# Talking an Antibody onto a Thioredoxin-Family Protein

Our target is a thioredoxin family protein from the bacterium Demequina, and the sequence shown may be one domain of it. The binder is an antibody Fv, a heavy-chain and a light-chain variable domain. Here are both, numbered sequentially along each chain.

The target: MAPRVSLLVRAGCHLCADARALVEQECATADVDWREVDVDAHERLAERFGDEVPVVIVDQQVVGFWRIDPARLRAALQAGPGSVHA

The starting binder: VH: EVQLVESGGGLVQPGGSLRLSCAASGFTISSYVMHWVRQAPGKGLEWVASIKSSLGVTSYADSVKGRFTISADTSKNTAYLQMNSLRAEDTAVYYCARNGRRKYDSSGYRGPPPLEYWGQGTLVTVSS VL: DIQMTQSPSSLSASVGDRVTITCRASQSIYSDLAWYQQKPGKAPKLLIYSASSLQSGVPSRFSGSRSGTDFTLTISSLQPEDFATYYCQQYDYEHLTFGQGTKVEIK

Here is the predicted structure of the unmutated complex.
């Protein structure tokens, strides 16, 4: 199963370390798996998201970019994908 | 060249509605964060709302949340501010603004970009 | 939200004077602070971004600095075209906030 949360990052991104720390903490508290994705390993991701890294995606919805609001992330994690088990 | 042109301001009664437009040229609005910033007569600047339309992300100042809606129509390259339940305190010049591109300095890739481009503003007056 | 406390509210100065305007953030915003100039009937104009970086086309008499949560705009030698209102603005968080402004007037 793919993780519910993706953190999109880029090398040399000063904001990305803060976002990583936030995602790690909030996902651990919510018992939710997450992954980190380097946008420069994927041409289409770099084109779409490169200027907005770090980008946090929860359940295929962008929750925030640049500086991530902890409350918005928490709300997205608590909403969950519902009862879907595929 | 980047241009932002606001329109749709005018006189409206309390409780009324108005929709502002910000027509953009010289760039594609979905590539940037678009903002509305207002200024009451003789007062300072107050941020109202922002949208990054390509990512589906909006945010609102607490003073307007639930009453105002920011949106964008990429086919018209235009951002909108729908203002409902208007109050006298909403009387202001409303500016449309766009963030700059993310910039580097000698220490590398920096934080978020500032509001680099501004329109001329459109006046909204809420009065009986 | 992050509050920006700007001082003074107004000041009177003569052409050639050195002018200093300060802004304090209620919490850390790193260097995510901009300074704008606004003349009557006009939109704000970006002067300084990232606390100390000069926007293209802005005269070098304008400079910005940071010490912790305290930020300063300096005009080294005031010119007639510099009589305006100046605003600081944080953009560290998506809820953007401005200082209340500083009006610079002719003495």
């Amino acid at each position: 199963m793919a993780p519910r949360v993706s953190l999109l990052v880029r090398a040399g991104c000063h904001l990305c370390a803060d976002a990583r720390a936030l995602v790690e903490q909030e996902c651990a508290t919510a018992d939710v798996d997450w992954r980190e994705v380097d946008v420069d390993a994927h041409e289409r991701l770099a084109e779409r998201f490169g200027d907005e890294v770090p980008v946090v995606i929860v359940d295929q919805q962008v929750v925030g970019f640049w500086r991530i609001d902890p409350a918005r992330l928490r709300a997205a994690l608590q909403a969950g994908p519902g009862s879907v088990h595929a | 060249e980047v241009q932002l042109v606001e329109s749709g301001g005018g006189l409206v009664q309390p409780g009324g509605s108005l929709r502002l437009s910000c027509a953009a040229s010289g760039f594609t609005i979905s590539s940037y964060v678009m903002h509305w910033v207002r200024q009451a007569p003789g007062k300072g600047l107050e941020w109202v709302a922002s949208i990054k339309s390509s990512l589906g992300v909006t945010s609102y100042a607490d003073s307007v949340k639930g009453r105002f809606t920011i949106s964008a129509d990429t086919s018209k390259n235009t951002a909108y501010l729908q203002m409902n339940s208007l109050r006298a305190e909403d009387t202001a010049v409303y500016y449309c603004a766009r963030n700059g591109r993310r910039k580097y300095d000698s220490s590398g890739y920096r934080g978020p970009p500032p509001l680099e481009y501004w329109g001329q503003g459109t006046l909204v007056t809420v009065s009986s | 939200d992050i509050q920006m406390t700007q001082s003074p509210s107004s000041l009177s100065a003569s052409v050639g004077d050195r002018v200093t305007i300060t802004c304090r953030a209620s919490q850390s915003i790193y260097s995510d602070l901009a300074w704008y100039q606004q003349k009557p009937g006009k939109a704000p104009k970006l002067l300084i971004y990232s606390a100390s970086s000069l926007q293209s086309g802005v005269p070098s008499r304008f400079s910005g600095s940071r010490s912790g949560t305290d930020f300063t705009l300096t005009i080294s030698s005031l010119q007639p075209e510099d009589f305006a209102t100046y605003y600081c603005q944080q953009y560290d968080y998506e809820h953007l906030t401005f200082g209340q402004g500083t009006k610079v007037e002719i003495k």

Everything here, structures and binding effects alike, comes out of a structure prediction model; nothing has been measured at the bench.

Now the site. The target offers a greasy patch, F49, V62, F65 and W66, with acids D51 and E52 beside it and arginines R67 and R72 further along. In the starting model, heavy-chain V33, L55 and V57 cover the greasy patch, and K52 forms a salt bridge with E52. Heavy-chain P112 and P113 rest on W66, while light-chain Y30, D32 and D92 gather around R67.

Each variant carries one change, made on the best design so far, which I call the incumbent. Try guessing each outcome from its heading.

## Heavy-chain L to R at position 55

From what the model says, L to R at position 55 likely diminishes binding, and by a large margin. The incumbent stays. Its L55 nestles against target F49, E52, V62 and F65. With arginine, the model finds no placement it trusts, so there are no new contacts to read. My inference is that a long, charged side chain suits this mostly greasy pocket poorly, even with E52 nearby.

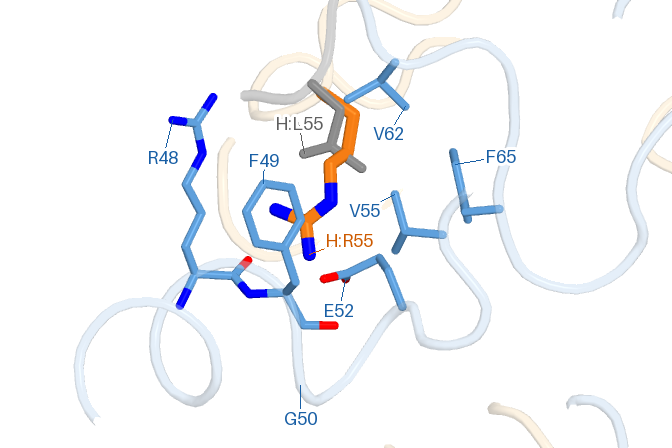
Heavy-chain L to R at position 55, old side chain gray and new one orange, laid onto the earlier design's pose near target residues F49, E52, V62 and F65 in blue. These views use one predicted model apiece and draw its polar contacts as dashes; a bond that most other predictions lack is treated as absent in the text.

## Heavy-chain K to R at position 52

If K became R at position 52, binding to the target would probably be badly compromised. We keep the incumbent. K52 pairs with target E52 and lies against F65. Arginine keeps the positive charge, yet the predicted complex loses its definition. Arginine is bulkier, which may matter, but the contacts can't settle it.

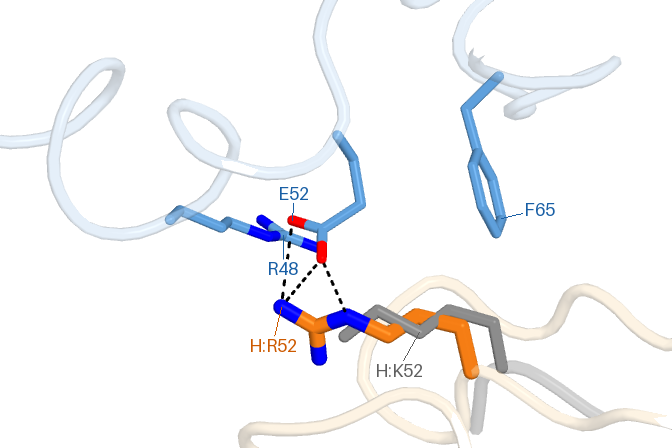
Heavy-chain K to R at position 52, with target residues R48, E52 and F65.

## Heavy-chain S to L at position 54

The short version for S to L at position 54: likely much worse binding. The incumbent holds. S54 only grazes target R48, so there is little contact to lose, but the leucine variant gives no dependable pose. Perhaps a larger, oily side chain is unwelcome beside a charged arginine.

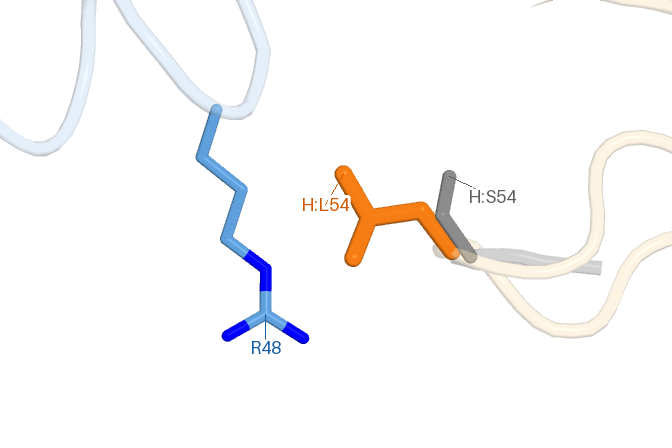
Heavy-chain S to L at position 54, with target residue R48.

## Heavy-chain R to K at position 101

My margin note on R to K at position 101 reads: probably a better binder. This variant becomes the new incumbent. The puzzle is that neither R101 nor K101 keeps a lasting contact with the target. The positive charge is preserved, and the contacts don't explain the predicted gain.

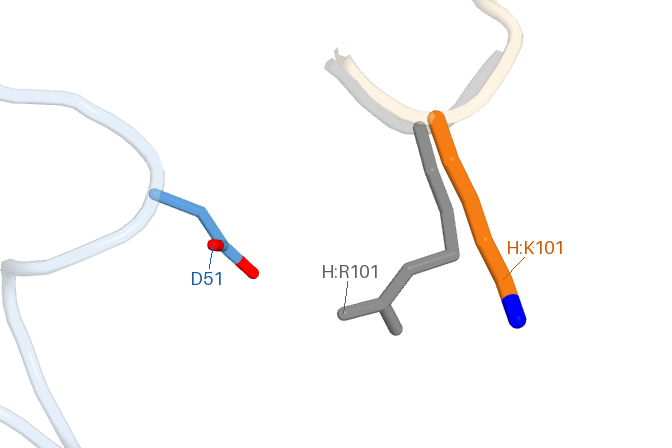
Heavy-chain R to K at position 101, with target residue D51.

## Heavy-chain P to G at position 112

Consider P to G at position 112, which tends to worsen binding severely in the model. The incumbent, with K101, stays. P112 sits against target L15 and W66. Glycine has no side chain to offer them, and the model loses confidence in the pose. Missing greasy surface is a plausible reason; extra loop flexibility could add to it.

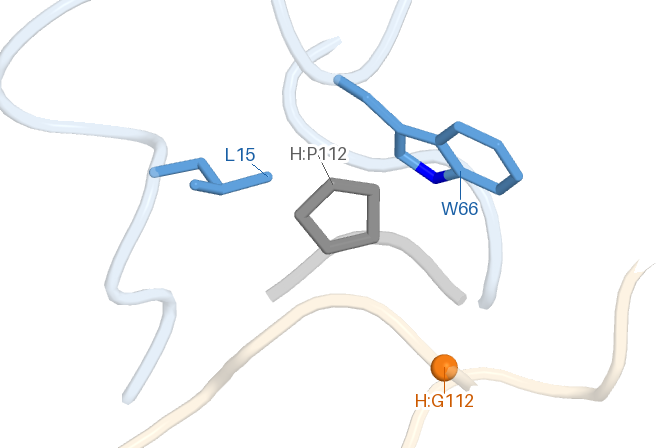
Heavy-chain P to G at position 112, laid onto the earlier design's pose, with target residues L15 and W66.

## Heavy-chain Y to F at position 109

From what the model says, Y to F at position 109 likely diminishes binding, though it doesn't wreck it. The incumbent remains. Y109 leans on target H14. F109 instead meets R10, C13 and V53, and its backbone hydrogen-bonds with the backbone of G12. That is a longer list of contacts for a worse prediction, so the list doesn't explain the result. The change itself removes one polar hydroxyl.

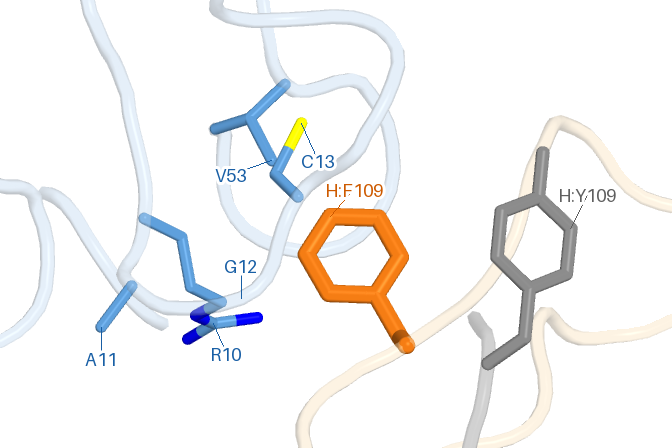
Heavy-chain Y to F at position 109, with the old binder laid onto the new pose and target residues R10, A11, G12, C13 and V53.

## Heavy-chain P to S at position 112

If P became S at position 112, binding would probably be heavily compromised. No change to the incumbent. We are back at the proline beside target L15 and W66. Serine is small and polar, and again no trustworthy pose appears. As with glycine, the likely trouble is the loss of proline's greasy, rigid ring.

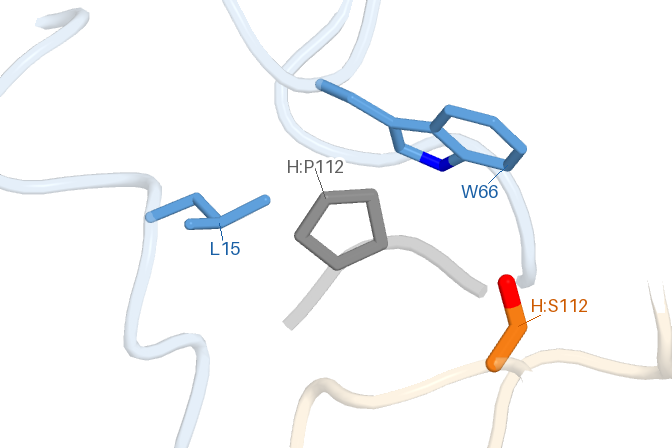
Heavy-chain P to S at position 112, laid onto the earlier design's pose, with target residues L15 and W66.

## Light-chain D to E at position 92

The short version for light-chain D to E at position 92: likely worse binding. The incumbent stays. D92 touches target R67 and forms a salt bridge with it, and E92 does both as well. The charge is the same and the side chain slightly longer. That extra length may fit less well, but the contacts show no clear reason.

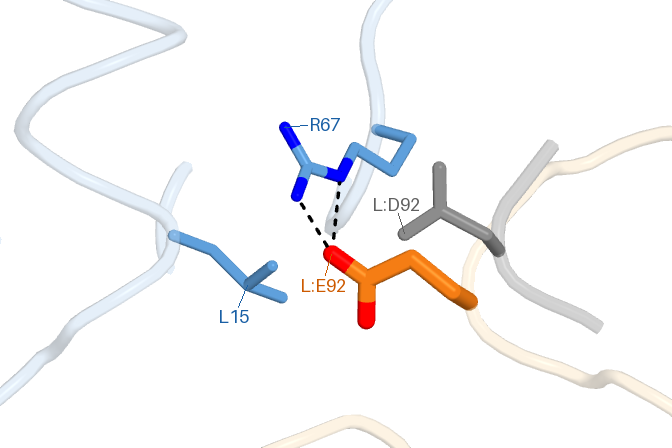
Light-chain D to E at position 92, with target residues L15 and R67.

## Heavy-chain V to I at position 57

My note beside V to I at position 57 says: probably a neutral change. It isn't carried forward. V57 covers target V62 and F65; I57 keeps both and adds V63. The side chain is a little larger and just as greasy, and the extra contact seems to buy nothing in the prediction.

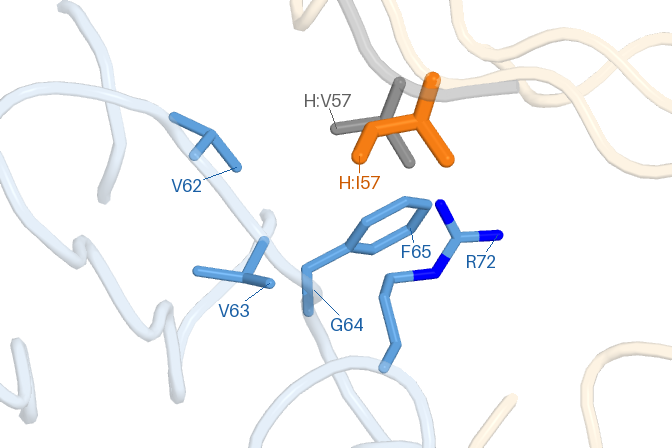
Heavy-chain V to I at position 57, with target residues V62, V63, G64, F65 and R72.

## Light-chain D to V at position 92

Consider D to V at position 92 of the light chain, which tends to improve binding in the model. It becomes the new incumbent. On paper we lose something: D92's salt bridge with target R67 goes, V92 merely brushes that arginine, and light-chain Y30 drops a hydrogen bond to D18. In return, neighboring Y93 settles against R67, I68 and P70. Perhaps that broader aromatic contact outweighs the lost charge pair.

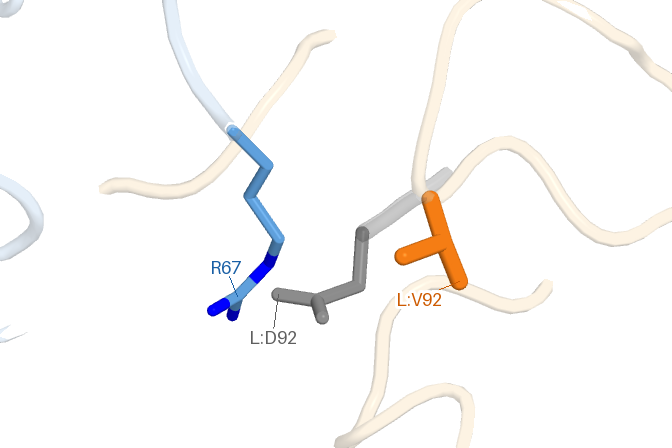
Light-chain D to V at position 92, with target residue R67.

## Heavy-chain R to K at position 110

From what the model says, R to K at position 110 likely has no effect on binding. The incumbent stays as it is. R110 skims target H14 and L15, and K110 skims R67. One positive side chain replaces another at the fringe, so a flat result is no surprise.

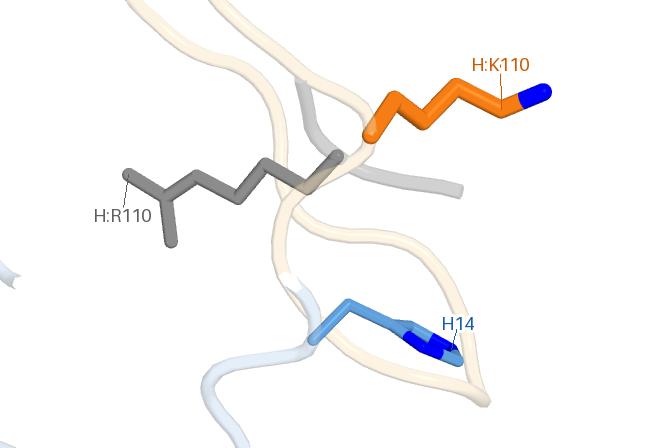
Heavy-chain R to K at position 110, with target residue H14.

## Light-chain Y to N at position 30

If Y became N at position 30 of the light chain, binding would probably be compromised. The incumbent stays. Both side chains rest against target R67. Asparagine, though, is smaller and has no aromatic ring, so it probably covers the arginine less well.

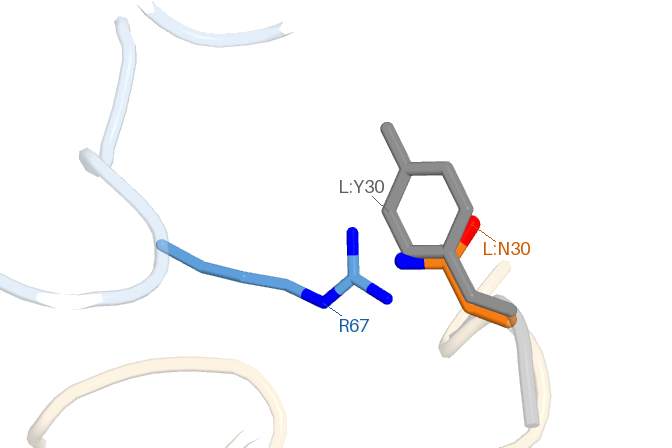
Light-chain Y to N at position 30, with target residue R67.

## Heavy-chain K to W at position 52

The short version for K to W at position 52: likely far worse binding. The incumbent holds. W52 still touches target F65, but the salt bridge with E52 is gone. Around it, V33 and V57 lose their contact with F65, and L55 loses V62. A bulky, uncharged ring appears to cost the charge pair and crowd its neighbors.

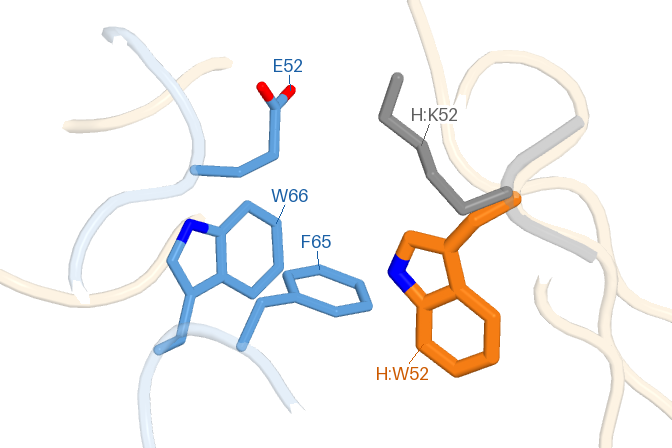
Heavy-chain K to W at position 52, with target residues E52, F65 and W66.

## Light-chain V to R at position 92

My note on V to R at position 92 of the light chain reads: probably a much worse binder. We keep V92. R92's side chain does hydrogen-bond to the backbone of target I68, and a few heavy-chain contacts appear. But light-chain Y30 and Y93 both come away from R67, and heavy-chain P113 leaves W66. Like charges repelling, R92 against R67, is a reasonable suspicion.

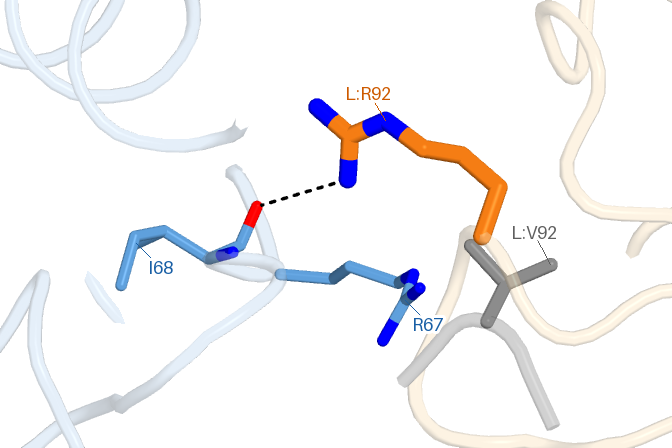
Light-chain V to R at position 92, with target residues R67 and I68.

## Heavy-chain G to S at position 108

Consider G to S at position 108, which tends to improve binding in the model, here by a wide margin. It becomes the new incumbent. S108 itself has no lasting contact with the target; G108 only skimmed H14. The news is along the loop: K103 gains a salt bridge with target D51, Y104 reaches R10, and R102 trades a hydrogen bond to V53's backbone for contact with L15. Serine is less flexible than glycine, so it may help the loop hold this shape.

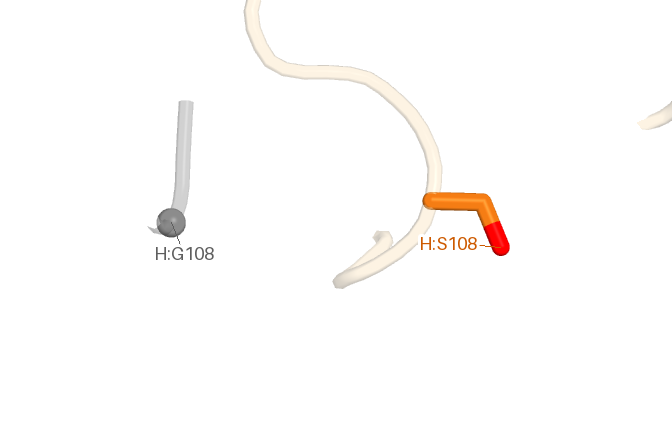
Heavy-chain G to S at position 108, with the old binder laid onto the new pose and no target residue close enough to be drawn.

## Light-chain V to G at position 92

From what the model says, V to G at position 92 of the light chain likely diminishes binding drastically. The incumbent stays. V92 and G92 both just skim target R67, so the direct contact says little. Elsewhere, heavy-chain K103 loses its salt bridge with D51, and Y104 lets go of G12 and H14. Glycine's flexibility may unsettle the interface, though that is a guess.

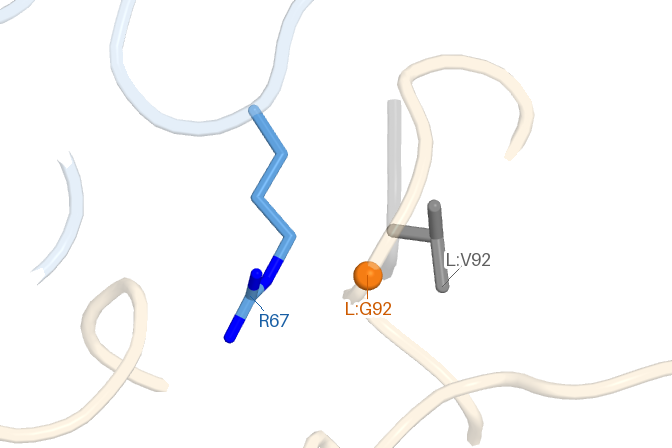
Light-chain V to G at position 92, with target residue R67.

## Where we end up

The overall best is the incumbent carrying heavy-chain K101 and S108 and light-chain V92, predicted to bind far better than the start.

The final binder: VH: EVQLVESGGGLVQPGGSLRLSCAASGFTISSYVMHWVRQAPGKGLEWVASIKSSLGVTSYADSVKGRFTISADTSKNTAYLQMNSLRAEDTAVYYCARNGKRKYDSSSYRGPPPLEYWGQGTLVTVSS VL: DIQMTQSPSSLSASVGDRVTITCRASQSIYSDLAWYQQKPGKAPKLLIYSASSLQSGVPSRFSGSRSGTDFTLTISSLQPEDFATYYCQQYVYEHLTFGQGTKVEIK

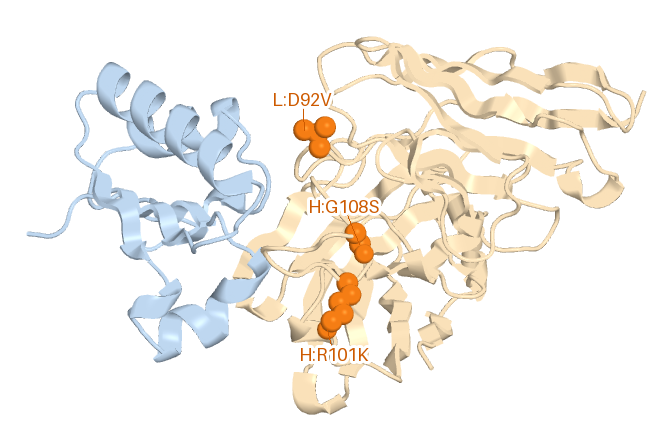
The whole final complex, target pale blue and binder pale orange, with the side chains that differ from the start as orange spheres.

## What this target wants from a binder

The predictions favor greasy, well-fitted side chains over the target's F49, V62, F65 and W66. Heavy-chain L55 should not become arginine, and position 57 accepts valine or isoleucine equally. Position 52 favors lysine beside E52: tryptophan loses the charge pair, and arginine fails despite keeping the charge, so charge alone isn't enough. Position 54 favors small serine over leucine.

In the long heavy-chain loop, keep P112 against W66, since both glycine and serine there look very costly. Keep Y109 too. S108 seems to work through its neighbors, with K103 meeting D51 and Y104 filling in around R10, G12, C13 and V53. The benefit of K101 remains unexplained.

Around R67, the light chain does best with aromatic Y30 and Y93, plus D32 for the salt bridge. At position 92, valine is favored over aspartate, glutamate, arginine and glycine: modest, uncharged bulk. Avoid a positive charge there, and avoid glycine. All of this is a model's opinion, waiting for an experiment.